Designing an antibody against a rat ribonuclease

The target is pancreatic ribonuclease, delta-type, from Rattus tiomanicus: RKPSVQDFKRQHMDPGSPPNSRPTICNQMMKRRGITKDSCKPVNTFLHESGQRVQAICSQRQMTCKTSSRKNCHKSSSTLHITDCNLKGSSKYPNCDYTTTNRQKHIIIACEGNPLVPVHYDASV

The starting antibody Fv, numbered sequentially along each chain, is: VH: QITLKESGPTLVKPTQTLTLTCSFSGFSLSTPDVGVGWIRQPPGKALEWLALIGWYEDNSHTTSLKTRLTISKDTSKNQVVLTMTNMDPVDTATYYCARLYEPDFSYLPVIDIWGQGTTVTVSS VL: ELVLTQPPSVSAAPGQKVTISCSGSSSYFGYLSVSWYQQLPGTAPKLLIYDNNKRPSGIPDRFSGSKSGTSATLGITGLQTGDEADYYCGTLLTYRLEVVFGGGTELTVL

Co-folded model of the target and the binder:
Amino acid sequence: RKPSVQDFKRQHMDPGSPPNSRPTICNQMMKRRGITKDSCKPVNTFLHESGQRVQAICSQRQMTCKTSSRKNCHKSSSTLHITDCNLKGSSKYPNCDYTTTNRQKHIIIACEGNPLVPVHYDASV
Amino acid sequence: QITLKESGPTLVKPTQTLTLTCSFSGFSLSTPDVGVGWIRQPPGKALEWLALIGWYEDNSHTTSLKTRLTISKDTSKNQVVLTMTNMDPVDTATYYCARLYEPDFSYLPVIDIWGQGTTVTVSS
Amino acid sequence: ELVLTQPPSVSAAPGQKVTISCSGSSSYFGYLSVSWYQQLPGTAPKLLIYDNNKRPSGIPDRFSGSKSGTSATLGITGLQTGDEADYYCGTLLTYRLEVVFGGGTELTVL
């Protein structure tokens, strides 16, 4: 499937949640955002930052993505508040059960378009 | 250019089901970052959110009324339908449909365009 | 759940400045984006301010918004009799896709 800014927003953007907030519960969010509609995605990260701050990452120096040979990735200049959702080993679709881990990390995203917009979440570091 | 219009009965008896249609033009629910919502306002009272559809192919209903509300869409007709069961005189209100839009690549949509509203009276 | 509290009414003379507050019942509100709506008598609401302080096209700059902590403020300068309306703050709970409105504030220009 082609990456898109709409898919990035749906899968990764959660600007209305504080870092330690209950509303950023992985089981609820993975289901609400339709991420577990067809399968249990093993790992997904939500970003608790404004869209403006996340889009500004696309203005950082271009680099090679960590999960592909593409060169359209950009690393954040500061750490961001994120939630890592990791699928528990005992989970089977349709009952996807996740651990929830809140972190502050730099992220790497792929950007496309004019103006450049986030289209893919690559990694956290 | 962007308009929304509410249609449906203006008088409903207690216990009946209300069905309201929002017909809109100038946008389509085929785009994921646009949605349609319903809001009501009892006479002389505050705005009350009811339901949303179309936003990233999701829908929602306000918690206090979710057992009474059903919302659906017909993207090809540019219509959204709200159904509310078991109407009561306290449900007398003006009902609005409105567009939710995500401005400026924000990830926080807002209600930007409202219909003119339709007044529904629930009375014997 | 989140409750937004507004004063029931405010008043000021033509040409004066008024502010309308919107206070959230929990610290969660501090992370949310606030919109403001104007409802003139007998009409549907109209968006005045979104994302705390941004004006959509066609809204004059005498309308302003700000947010600090759990309190948001709508400012109106150069008051006109045509500004007599009800004003609502609102915010979207993104995890539930529900809008929460304040109780509204009636502005009288005297």

Nothing here is measured in the lab; structures and binding effects alike are computational predictions.

Does changing light Tyr28 to Ser and light Tyr31 to Arg leave binding intact? Yes, it is predicted to be essentially untouched, so the parent sequence, the best design so far, stands. In CDR-L1, Arg31 adds a salt bridge to target Glu49 and hydrogen bonds to target His48 and His81. Light position 28 loses its hydrogen bond to target Gly16, which may offset those gains.

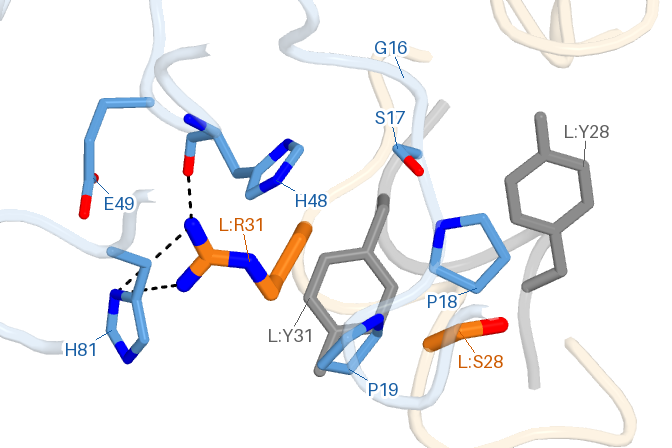
Light Tyr28 to Ser and Tyr31 to Arg, with old side chains gray, new ones orange, and target residues including Gly16, His48 and Glu49 blue. Here and below, any dashes link polar atoms that lie close in one sampled model; the text follows the consensus of the predictions, so the two can differ.

Heavy Phe105 to His with light Tyr31 to Arg: keep or toss? Keep both; predicted binding improves. The antibody shifts, and light Arg31 hydrogen-bonds to the backbone of target His48, a natural role for a long side chain rich in donors. In CDR-H3, His105 only grazes target Gln55, where Phe rested. Either edit could be responsible.

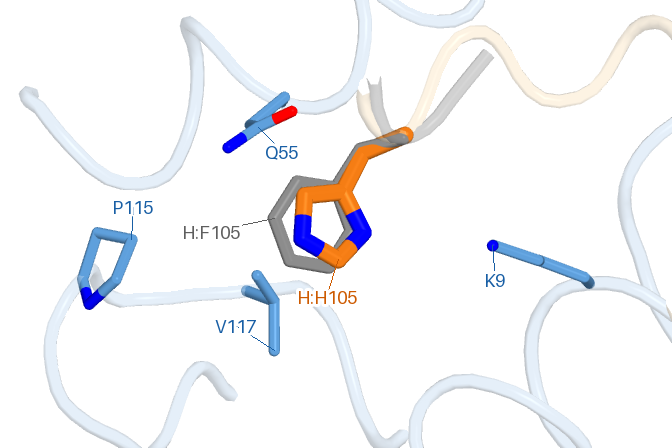
Heavy Phe105 to His, with target Lys9, Gln55, Pro115 and Val117.

Does changing heavy Pro32 to Leu and heavy Asp58 to Glu strengthen or weaken the complex? Neither, by prediction, so both are dropped. In CDR-H1, Leu lies against target Gln6 as Pro did. In CDR-H2, the longer Glu forms salt bridges with target Arg33 as well as Arg32, without evident benefit.

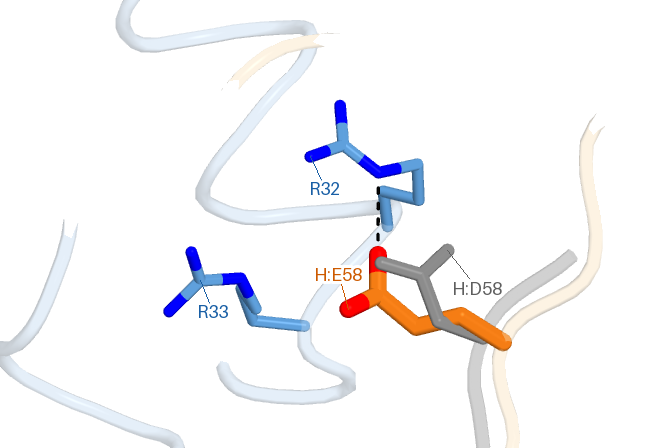
Heavy Asp58 to Glu, with target Arg32 and Arg33.

Is binding intact after heavy Pro103 to Gly and light Arg96 to Ser? Yes, and it is predicted to improve, so both join the parent sequence. The pose shifts, and the backbone of Gly103 hydrogen-bonds to target Lys9, whereas Pro had no lasting contact. Neighboring heavy Asp104 gains target Val5 and Gln6. Glycine may let CDR-H3 settle, while Ser removes a CDR-L3 positive charge near target Arg32, but their contributions cannot be separated.

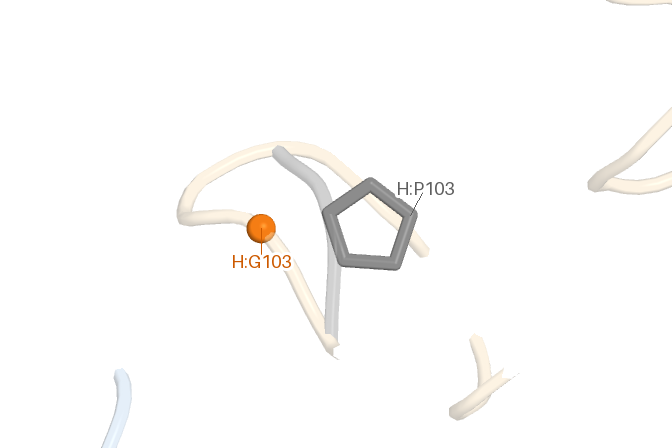
Heavy Pro103 to Gly, with the old binder laid onto the new pose.

Heavy Tyr56 to Lys with light Arg31 to Tyr: keep or toss? Toss; predicted binding is far worse. In the parent sequence, heavy Tyr56 in CDR-H2 touches target Arg10, Arg33, Gly34 and Lys37, while light Arg31 hydrogen-bonds to the target backbone at Pro15, Ser17 and His48. The variant cannot be placed reliably, so its contacts are unknown.

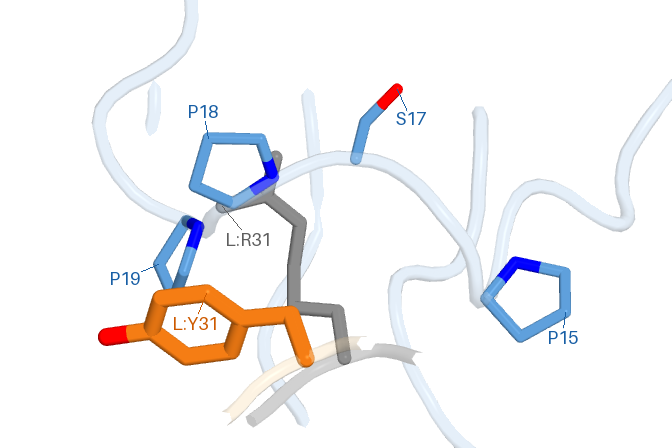
Light Arg31 to Tyr near target Pro15, Ser17 and Pro18, with the old binder overlaid on the new pose.

Does heavy Asp104 to Tyr strengthen or weaken the complex? It does neither in the prediction, and Asp stays. This CDR-H3 residue trades a hydrogen bond to target Gln6 for packing against it. The salt bridge from heavy Glu102 to target Lys9 disappears, perhaps balanced by new backbone hydrogen bonds to target Arg32.

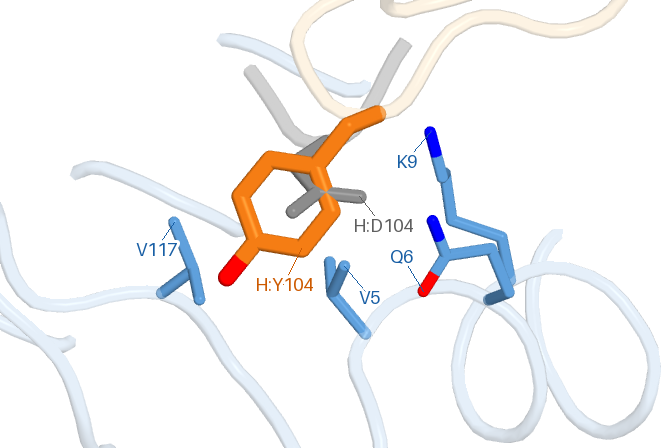
Heavy Asp104 to Tyr, with target Val5, Gln6 and Lys9.

Do heavy His105 to Phe and light Tyr95 to Phe leave binding intact? No, they impair predicted binding and are discarded. Heavy Phe105 adds contact with target Val117, but in CDR-L3, Phe95 lacks the hydroxyl that hydrogen-bonded to target Arg22 and Gln28. That loss is a plausible cause, though the paired edits leave it unproven.

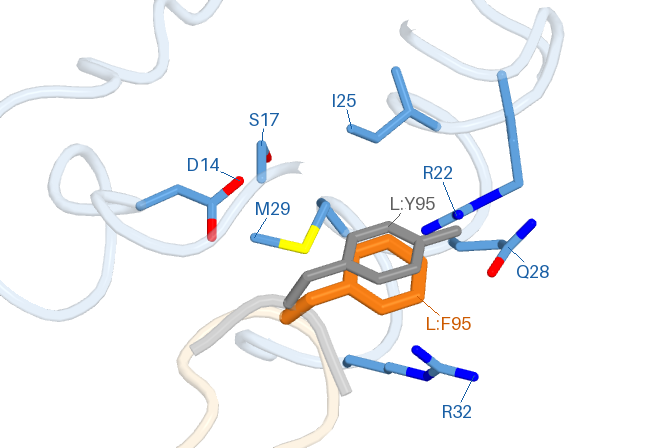
Light Tyr95 to Phe, with target Arg22, Ile25, Gln28 and Met29.

Heavy Tyr56 to Lys alone: keep or toss? Keep; computed binding improves. Of the ring's target partners, Lys retains only Arg10, while heavy His105 gains target Val117, so the contacts offer little explanation. The earlier variant with this Lys differed only in having Tyr at light 31, which points to the importance of Arg there.

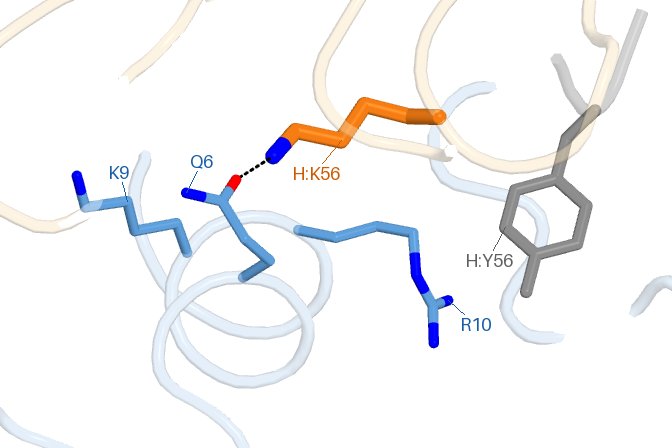
Heavy Tyr56 to Lys near target Gln6, Lys9 and Arg10, with the old binder overlaid on the new pose.

Do light Thr94 to Ser and light Tyr95 to Phe strengthen or weaken the complex? They greatly weaken it in the prediction, and neither is kept. In the parent sequence, this CDR-L3 pair hydrogen-bonds to target Asp14, Gly16, Arg32 and Arg33. Removing just a methyl and a hydroxyl leaves no dependable pose, suggesting that the loop needs a precise fit.

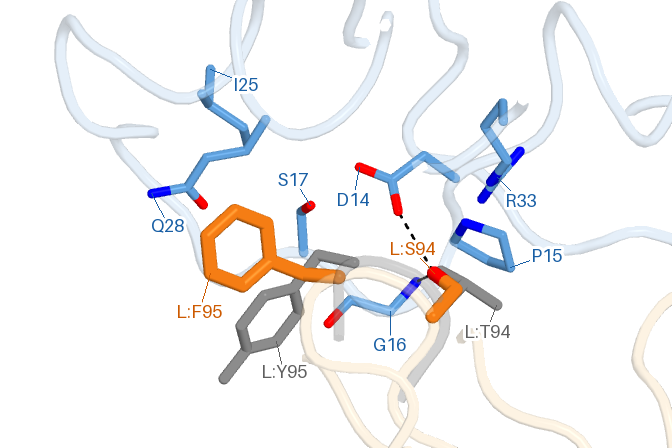
Light Thr94 to Ser and Tyr95 to Phe, with target Asp14, Pro15, Gly16 and Arg33.

Does binding survive heavy Asp58 to Trp and heavy Ser106 to Asp? No, it is predicted to suffer badly, and the parent sequence stands. Heavy Asp58 has no stable target contact at this stage, while the backbone of Ser106 in CDR-H3 hydrogen-bonds to target Lys9. Added bulk or charge might disturb the loops, but the variant's placement is too uncertain to tell.

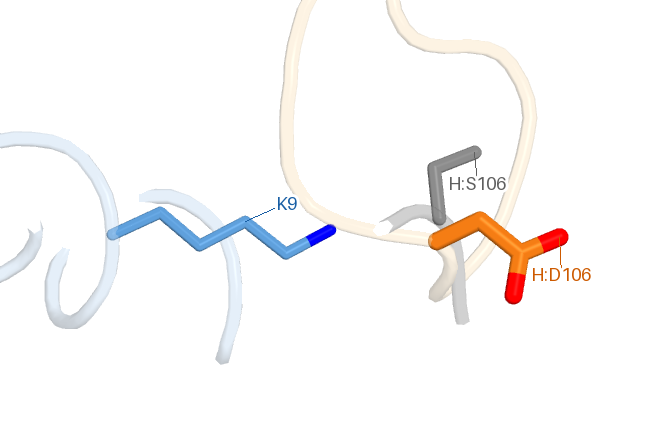
Heavy Ser106 to Asp, with target Lys9.

Heavy Lys56 to Leu: keep or toss, binding-wise? Either; predicted binding is about the same, so Lys stays. Leu rests against target Arg33 and Gly34 instead of Arg10. Since a neutral side chain does as well, positive charge is probably not what this position needs.

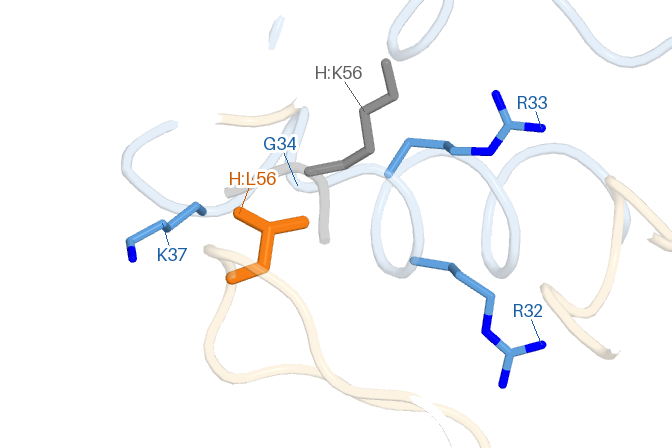
Heavy Lys56 to Leu near target Arg33 and Gly34, with the old binder overlaid on the new pose.

Does heavy Glu57 to Asp strengthen or weaken the complex? It slightly strengthens the modelled complex and is carried forward. The shorter CDR-H2 acid moves its salt bridge from target Arg10 to Lys37, and heavy Asp58 comes to rest against target Arg10 and Arg33. The two acids may fit this basic patch better, although CDR-H3 loses backbone hydrogen bonds to target Lys9.

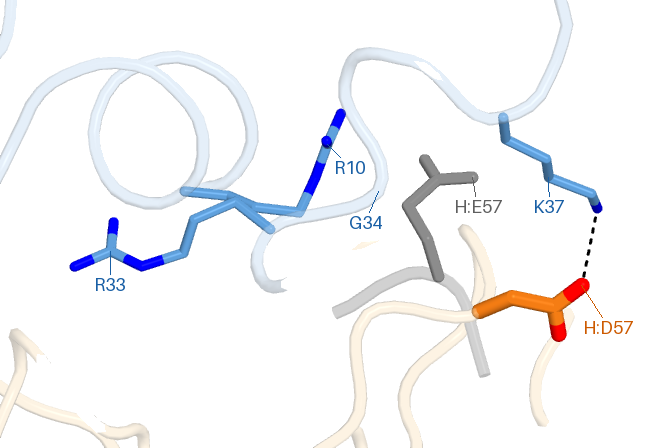
Heavy Glu57 to Asp, with target Arg10, Arg33 and Lys37.

Do heavy Asp104 to Gly and light Leu32 to Tyr leave binding intact? No, predicted binding falls sharply, so both are dropped. Heavy Asp104 had engaged target Val5 and Gln6, and Leu32 in CDR-L1 had covered target Pro15 and Gly16. A second consecutive glycine could loosen CDR-H3, or Tyr could crowd the target loop, but there is no trustworthy pose to check.

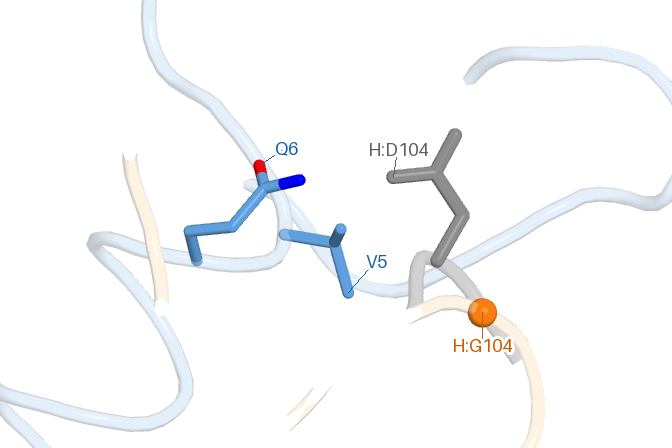
Heavy Asp104 to Gly, with target Val5 and Gln6.

Heavy Trp55 to Tyr with light Ser96 to Arg: keep or toss? Toss; computed binding worsens greatly. Trp55 in CDR-H2 only brushes target Asp7 and Arg10, as light Ser96 does target Arg32, and the variant finds no convincing pose. Such faint contacts do not explain so large a loss.

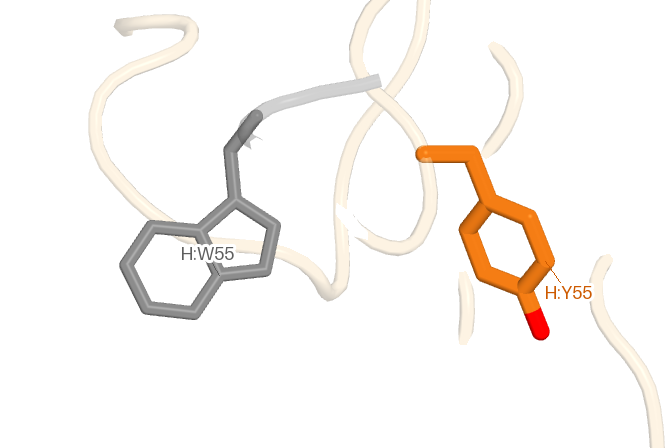
Heavy Trp55 to Tyr, with the old binder laid onto the new pose.

Do heavy Asn59 to Gln and heavy Tyr107 to His strengthen or weaken the complex? They are predicted to weaken it severely and are discarded. Gln59 in CDR-H2 keeps the backbone hydrogen bond with target Arg32, and His107 in CDR-H3 adds hydrogen bonds to target Gly51 and Gln55. However, heavy Glu102 lets go of target Gln6, and heavy Asp58 of target Arg10. Those losses may outweigh the local gains.

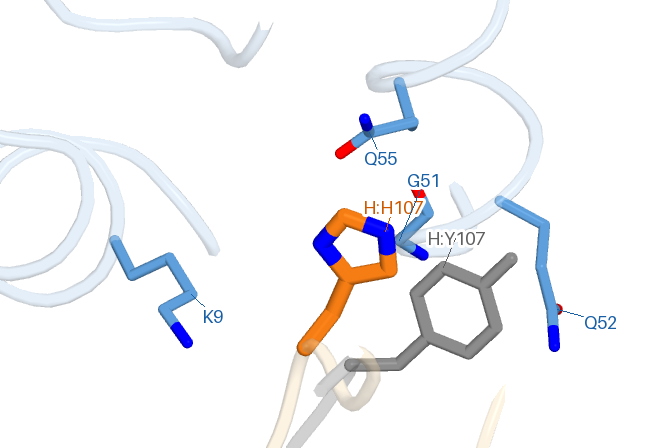
Heavy Tyr107 to His, with target Gly51, Gln52 and Gln55.

Is binding intact after heavy Asp57 to Tyr and light Tyr28 to His? Yes, it is essentially unchanged in the prediction, and the parent sequence remains. Heavy position 57 gives up its salt bridge to target Lys37. Light His28 adds contact with target Ser17, and heavy Gly103 gains backbone hydrogen bonds to target Gln6 and Lys9, possibly compensating.

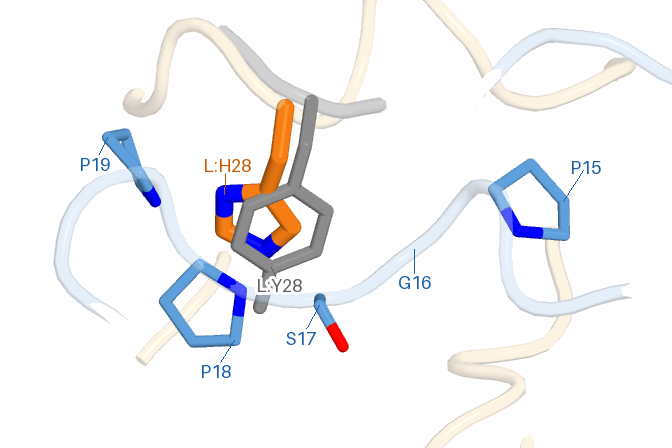
Light Tyr28 to His, with target Gly16, Ser17 and Pro18.

Heavy Lys56 to Tyr with heavy His105 to Phe: keep or toss? Toss; expected binding is much worse. Tyr adds a hydrogen bond to target Gln6, and Phe reaches target Gln55 and Val117. Yet the antibody shifts, and heavy Pro32 and Asp33 lose their packing against target Gln6, as heavy Asp57 does against target Lys37.

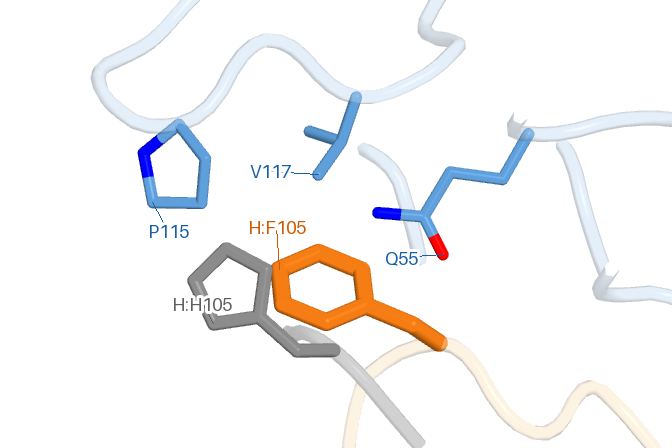
Heavy His105 to Phe, with target Gln55, Pro115 and Val117.

Does heavy Lys56 to Tyr by itself strengthen or weaken the complex? It greatly weakens the modelled complex, so Lys stays. Tyr removes a like charge near target Arg1 and adds contact with target Arg33, but the same packing against target Gln6 and Lys37 is lost. With Lys and Leu both tolerated, the bulky ring probably displaces its neighbors. This edit alone could account for the previous variant's decline.

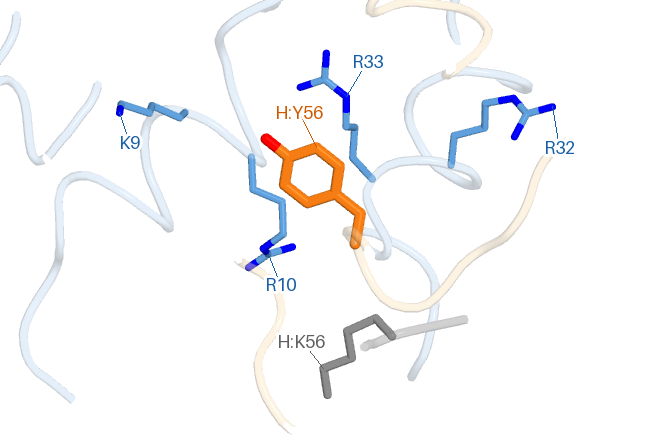
Heavy Lys56 to Tyr near target Arg10 and Arg33, with the old binder overlaid on the new pose.

The best design carries heavy Tyr56 to Lys, Glu57 to Asp, Pro103 to Gly and Phe105 to His, plus light Tyr31 to Arg and Arg96 to Ser. It is predicted to bind far better than the start, with a confidently modelled interface.

Its sequence is: VH: QITLKESGPTLVKPTQTLTLTCSFSGFSLSTPDVGVGWIRQPPGKALEWLALIGWKDDNSHTTSLKTRLTISKDTSKNQVVLTMTNMDPVDTATYYCARLYEGDHSYLPVIDIWGQGTTVTVSS VL: ELVLTQPPSVSAAPGQKVTISCSGSSSYFGRLSVSWYQQLPGTAPKLLIYDNNKRPSGIPDRFSGSKSGTSATLGITGLQTGDEADYYCGTLLTYSLEVVFGGGTELTVL

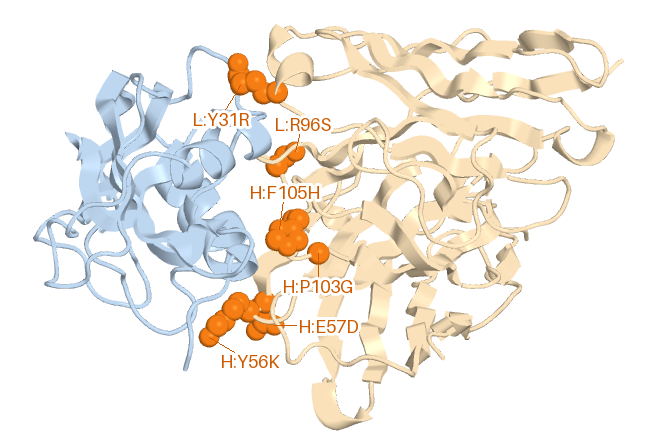
The final complex, with the target pale blue, the binder pale orange and the changed side chains as orange spheres.

On the light chain, the predictions favor hydrogen bonding around the target loop from Asp14 to Pro18. Light Arg31, bonding to the target backbone, has the clearest support. Light Thr94 and Tyr95 combine hydroxyl groups with close packing and are best preserved.

On the heavy chain, they favor a nonaromatic residue such as Lys or Leu at 56 and, slightly, a short acid at 57 facing target Lys37. CDR-H3 holds target Gln6 and Lys9 through acidic heavy Glu102 and Asp104 and the backbone of Ser106, although 104 also accepts Tyr. Flexible heavy Gly103, polar heavy His105 and small light Ser96 are favored only as parts of paired edits.

The predictions argue against Tyr at heavy 56 or light 31, and for caution with Phe at light 95. Extra contacts alone are a poor guide here, since a gain at one residue often comes with losses across the neighboring loops.